# Tuning a minibinder against a halobacterial CBS domain protein

The binder covered a mostly helical surface on a CBS domain-containing protein from Halobacteria. Leucines, valines and phenylalanines made this patch largely hydrophobic, with charged residues around its edges.

Target sequence: MTVDQIAREDVVTAPRNEDATAVAERMAEADVGAVVITRDGEPAGIVTDRQIATSVGTNGGIERLDAVDLMTEDPITVGTDAGLFELVQTFSGAGVRRLPVVDGDGDLVGIVSLDDLLVLLANEFADVGEVLEDQSARF

Starting binder: DFIRFVIKLIKSSKKIKKYFEKMLKDPKVKEDPELRRIVKRLIQFLELLLKIAYRVLPEEIANQ

Predicted starting complex, target first:
Amino acid sequence: MTVDQIAREDVVTAPRNEDATAVAERMAEADVGAVVITRDGEPAGIVTDRQIATSVGTNGGIERLDAVDLMTEDPITVGTDAGLFELVQTFSGAGVRRLPVVDGDGDLVGIVSLDDLLVLLANEFADVGEVLEDQSARF
Amino acid sequence: DFIRFVIKLIKSSKKIKKYFEKMLKDPKVKEDPELRRIVKRLIQFLELLLKIAYRVLPEEIANQ
């Protein structure tokens, strides 16, 4: 299993100079929790629903902000050929809920959600655990 | 829902990890450096996965 098998290719994006309100609107319209900010097709940042909510509490909202003002710069990414172990290591080390996926040229081609990954693994590992538990009880 | 799946994942990952830890104690595994390395790497993977799974649980559930 490689990351391209679990990544979503329909990534919601916005340019760096987009109004933060427009970013929030894209997020709501697409029903996603994150928007990837791009420059020349590459990920430059990520804006999350948490950052929007936090801005309401600190700045009186997002009306005066651009994507670049709100985003986390230089997000950690994974390549399309990354395996499951690398993906779990990256999520564990970065402490993030989403990873942009890039191709060999660094172009954004997808996004991986930690939540979707954990659901997938929960289903797969339930069957494996039952088989191994039965084998361990052989005596 | 998502929390139910995470709890399921924790239970399954612990079972699988126990199996591999038991496997490391088998003399045939101890005598095979390549197999021992692979099994240890699988245990490391499960430890990382469990760390992530506990991190995403609500605090009141994780402390049970």

The binder had 64 residues, so every higher residue number here belongs to the target, and every lower one to the binder. It faced the target with helices 1 and 3. All structures and binding effects were computed, not measured in a laboratory. Each mutant was compared with the baseline, the best design up to that point.

## 1. K8W, S12V and R41M

These changes were predicted to weaken binding greatly. K8 had hydrogen-bonded to N123 and touched A126, while S12 lay against F125 and R41 against F85. All three became more hydrophobic, but no reliable pose emerged to show which was poorly tolerated.

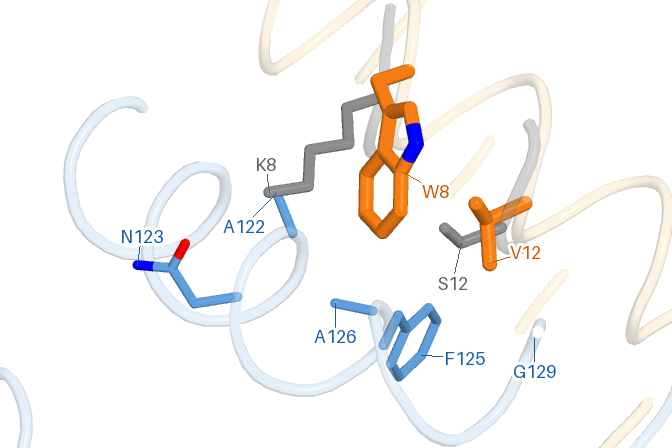
K8W and S12V near N123, F125 and A126, with old side chains gray, new ones orange and target residues blue. Here and below, any dashes link polar atoms that lie close in one sampled model; some don't hold up in repeat predictions, and the text doesn't count them.

## 2. K8A and K15I

This pair likely made the binder neither tighter nor looser. A8 gave up the hydrogen bond to N123, and I15 traded a salt bridge with E133 for packing against G129 and E133. Either those polar contacts mattered little or the effects cancelled. The baseline stayed.

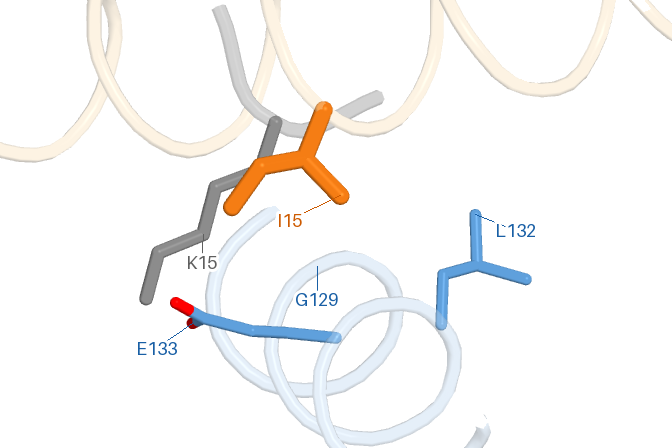
K15I beside G129, L132 and E133.

## 3. F2Y and F5W

The prediction here was a loss of affinity. F2 had rested on D115, L118 and V119, and F5 on V119, A122 and N123. An added hydroxyl or a larger ring may have fitted poorly, though the mutant's placement was uncertain.

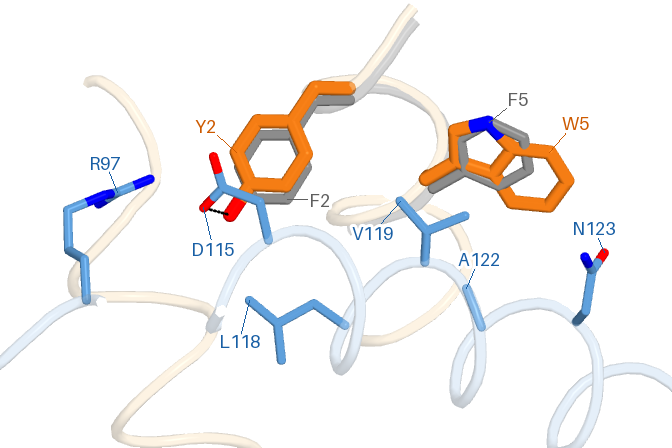
F2Y and F5W near D115, L118, V119 and A122.

## 4. Y19E and V56A

What these changes did in the model was weaken binding. Y19 had covered L132, and V56 had touched R97 and L118. Both replacements offered less hydrophobic surface, and glutamate might also have repelled E133, but there was no dependable pose to check.

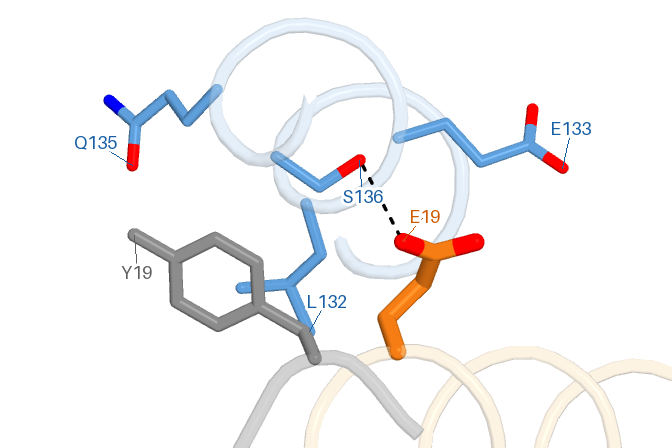
Y19E near L132 and E133.

## 5. F5R and L49H

This mutant was likely a much looser binder. F5 had covered V119 and A122, and L49 had sat against L121 and F125. No convincing complex formed in the model, perhaps because polar groups are costly to bury against such nonpolar partners.

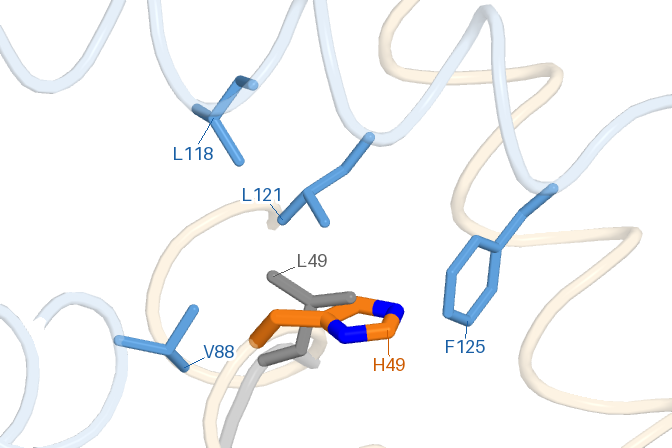
L49H facing L121 and F125.

## 6. F5V, S13D and L49I

Predicted affinity fell sharply with these changes, and the pose became unreliable. Valine shortened the reach toward V119 and A122, aspartate put charge where S13 had grazed F125, and isoleucine reshaped the side chain facing L121. Any of them could have contributed.

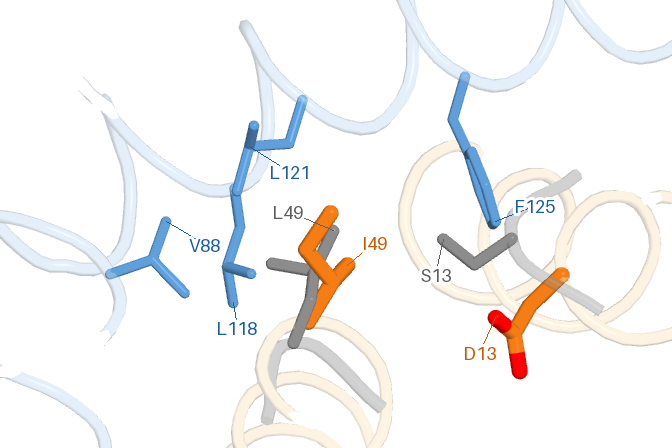
L49I and S13D near L121 and F125.

## 7. K8R, L9A and L49I

This trio weakened modelled binding severely. Arginine kept the charge near N123, but alanine removed most of a side chain that had touched L118, L121, A122 and F125. That plausibly left a cavity, although the pose was unresolved and L49I was also present.

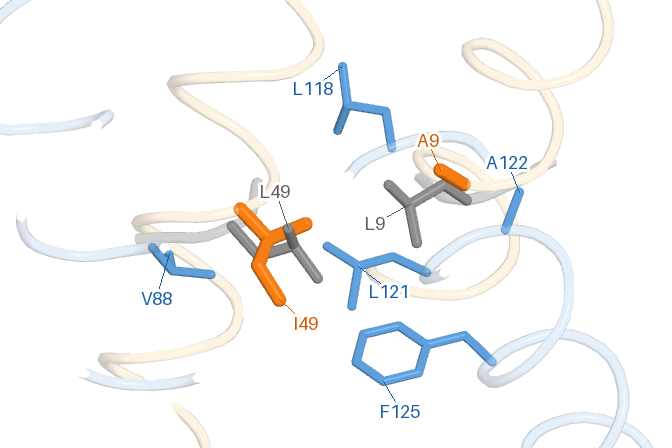
L49I and L9A around L118, L121, A122 and F125.

## 8. F2I, Y19H and L49Q

These changes likely left the binder far looser. They removed the ring over L118 and V119, shrank the one over L132, and put an amide against L121 and F125. No pose was trustworthy. Like the earlier replacements of L49, this one had company, so a need for leucine remained an inference.

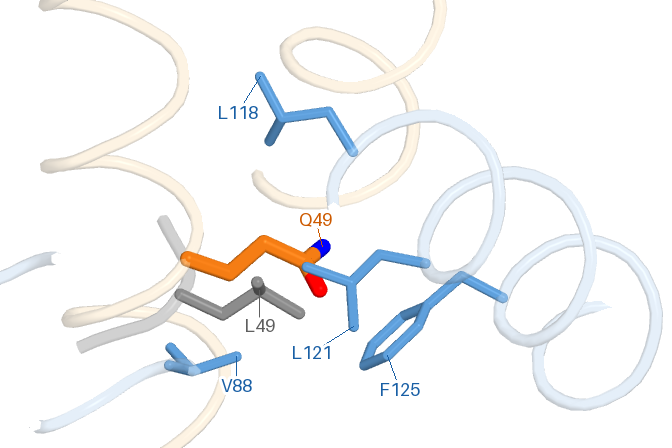
L49Q facing L121 and F125.

## 9. E21Q and R55A

The computed outcome was a large loss of affinity. E21 had no lasting target contact, whereas R55 had hydrogen-bonded to the backbone of S92, which an alanine side chain cannot do. That made R55A the likelier cause, though the mutant could not be placed reliably.

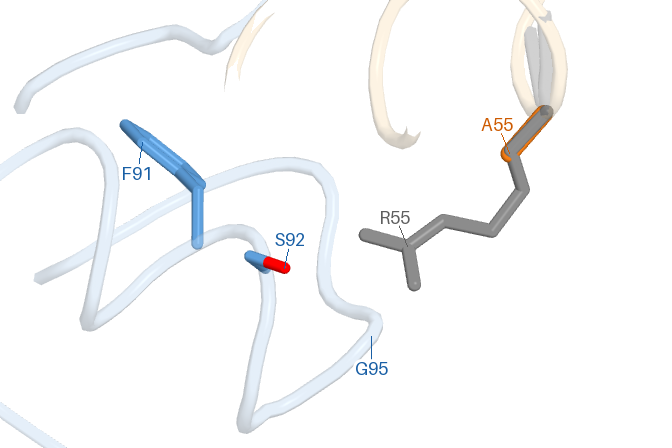
R55A, laid onto the earlier design's pose, near F91, S92 and G95.

## 10. V6L, K8P and E21Q

Together these changes were predicted to weaken binding. L6 only brushed L118, Q21 stayed off the target, and P8 lost the contacts with N123 and A126. E59 and E60 gained salt bridges to R97, but E60 also approached the like-charged D115, and V56 left L118. Since alanine had been tolerated at position 8, proline's tendency to disrupt helices was a plausible explanation.

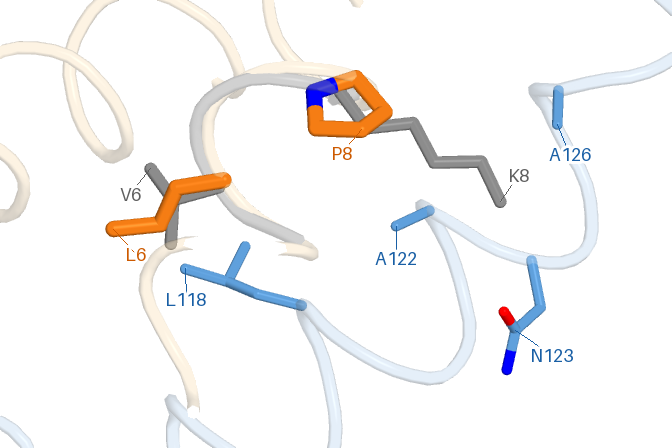
K8P and V6L near L118, N123 and A126.

## 11. S12N, Q44L and L48M

This mutant was likely a tighter binder. N12 kept the contact with F125. L44 packed against F85, where glutamine had made no stable contact, and the flexible M48 reached F85 and S92 as well as Q89. Fuller coverage of F85 may have outweighed the contacts lost between I16 and G129 and between F45 and F125. All three changes entered the baseline.

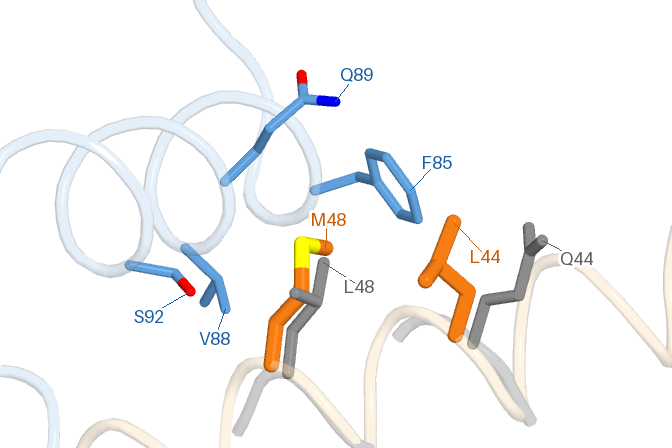
L48M and Q44L beside F85, V88, Q89 and S92.

## 12. F5T and F45P

The prediction for this pair was a steep drop in affinity. T5 kept V119 but lost A122, and P45 kept F85 but lost L84 and V88. V56 gained L114, while F2 left L118 and both R41 and L44 left F85. Those last losses suggested that proline had distorted helix 3.

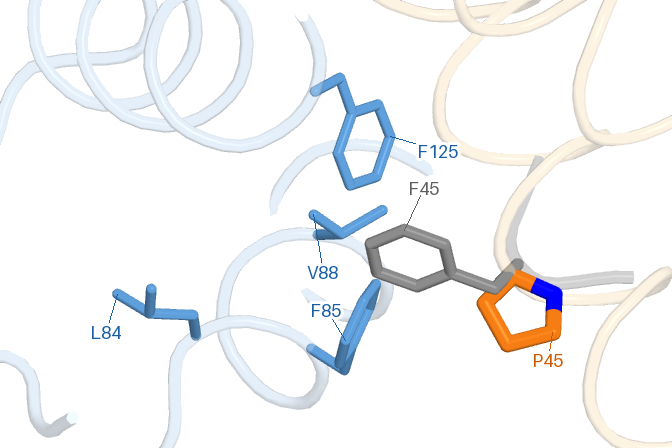
F45P near L84, F85 and V88.

## 13. L9I and M48L

These changes greatly weakened predicted binding, leaving no credible pose. M48L restored the starting leucine, which had touched only Q89. Isoleucine branches closer to the backbone than leucine and may have fitted L9's site among L118, L121, A122 and F125 poorly, but the two effects could not be separated.

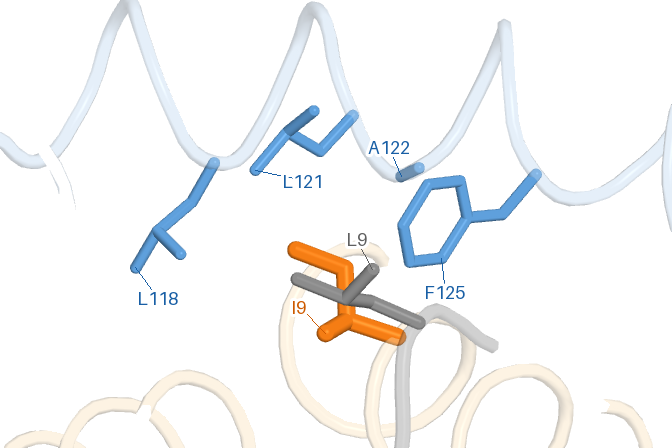
L9I among L118, L121, A122 and F125.

## 14. F5T and K15I

This pair likely made the binder tighter. T5 again touched only V119, while I15 exchanged the E133 salt bridge for packing on G129, L132 and E133. N12 gained G129, V56 gained L114, and F2 lost L118. The nonpolar cover over L132 may have helped, though neither change was tested alone. Both joined the baseline, and the result pointed to proline as the trouble in mutant 12.

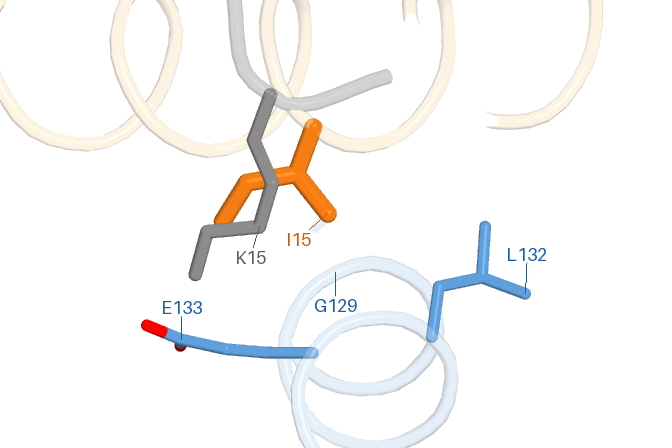
K15I against G129, L132 and E133.

## 15. F2L and L9R

The modelled outcome was a major loss of affinity. Leucine replaced the ring on D115 and V119, and arginine brought charge into L9's hydrophobic site beside L118, L121 and F125. Burying that charge was probably costly, but no clear pose was available to confirm it.

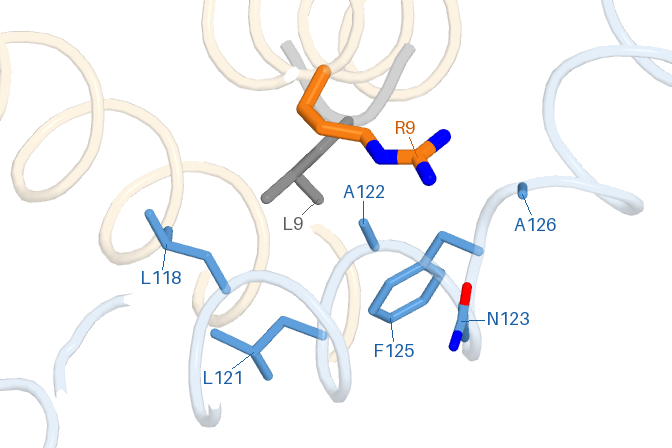
L9R near L118, L121, A122 and F125.

## 16. V6E, R41K and L44I

These changes were expected to weaken binding substantially. Glutamate placed a charge where V6 had skimmed L118, and the other two altered side chains resting on F85. With the pose uncertain, the contacts could not explain the loss.

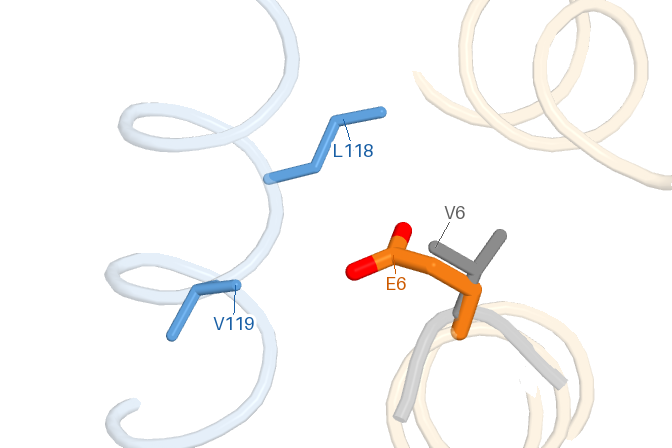
V6E near L118 and V119.

## 17. V6L and D32S

This mutant was likely a tighter binder. The longer L6 packed against L118, which valine had only grazed, while loop position 32 stayed off the target. F2 regained L118, V56 lost L114, and E59 and E60 formed salt bridges with R97. Better coverage of L118 was a plausible reason, although D32S may have contributed and V6L had also appeared in the lower-ranked mutant 10. Both changes were carried forward.

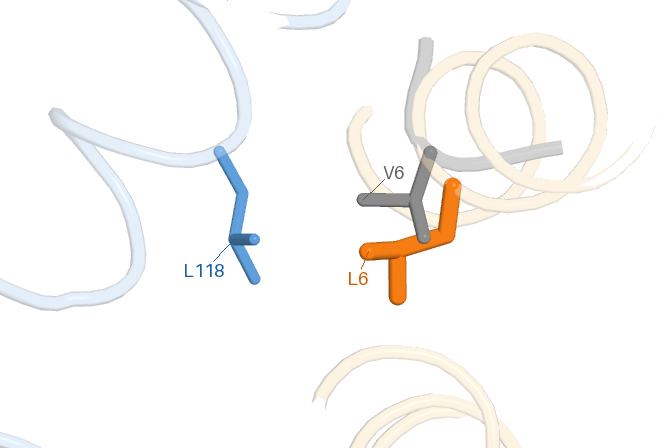
V6L beside L118.

## 18. R41Y and F45M

The predicted result was a loss of affinity. Y41 still touched F85, and M45 still met L84, F85 and V88. With the same partners retained, the contacts did not explain the decline, and the baseline stood.

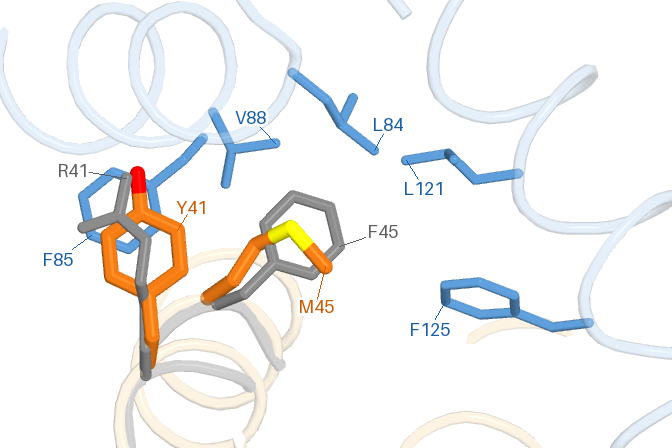
F45M and R41Y near L84, F85 and V88.

## What this target wants from a binder

The best design was mutant 17, carrying F5T, V6L, S12N, K15I, D32S, Q44L and L48M. Its interface was modelled with confidence, and its predicted binding was far better than the starting binder's.

Final binder: DFIRTLIKLIKNSKIIKKYFEKMLKDPKVKESPELRRIVKRLILFLEMLLKIAYRVLPEEIANQ

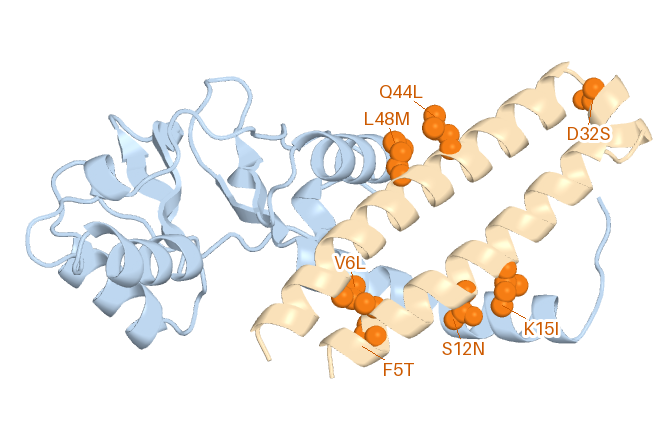
The final complex, with the target pale blue, the binder pale orange and side chains that differ from the start as orange spheres.

The predictions favored a hydrophobic center, with leucines at binder positions 9 and 49 against L121 and F125, and F2, L6 and I52 around L118. I16, L46 and I52 contributed packing but were never varied. Over F85 and V88, the favored combination was R41, L44, an aromatic F45 and a flexible M48. Toward L132, it was I15, I16 and Y19, with N12 nearby on F125 and G129. Position 5 could be as small as threonine.

Polar interactions sat at the edges. In the final model, R55 hydrogen-bonded to the backbone of F91, K11 paired with E133, and E59 and E60 paired with R97, although E60 remained close to the like-charged D115.

The predictions argued against prolines in the binding helices, polar or charged groups in the hydrophobic center, removing R55, and even isoleucine in place of L9 or L49. Because every mutant combined changes, these preferences remained inferences for any single position.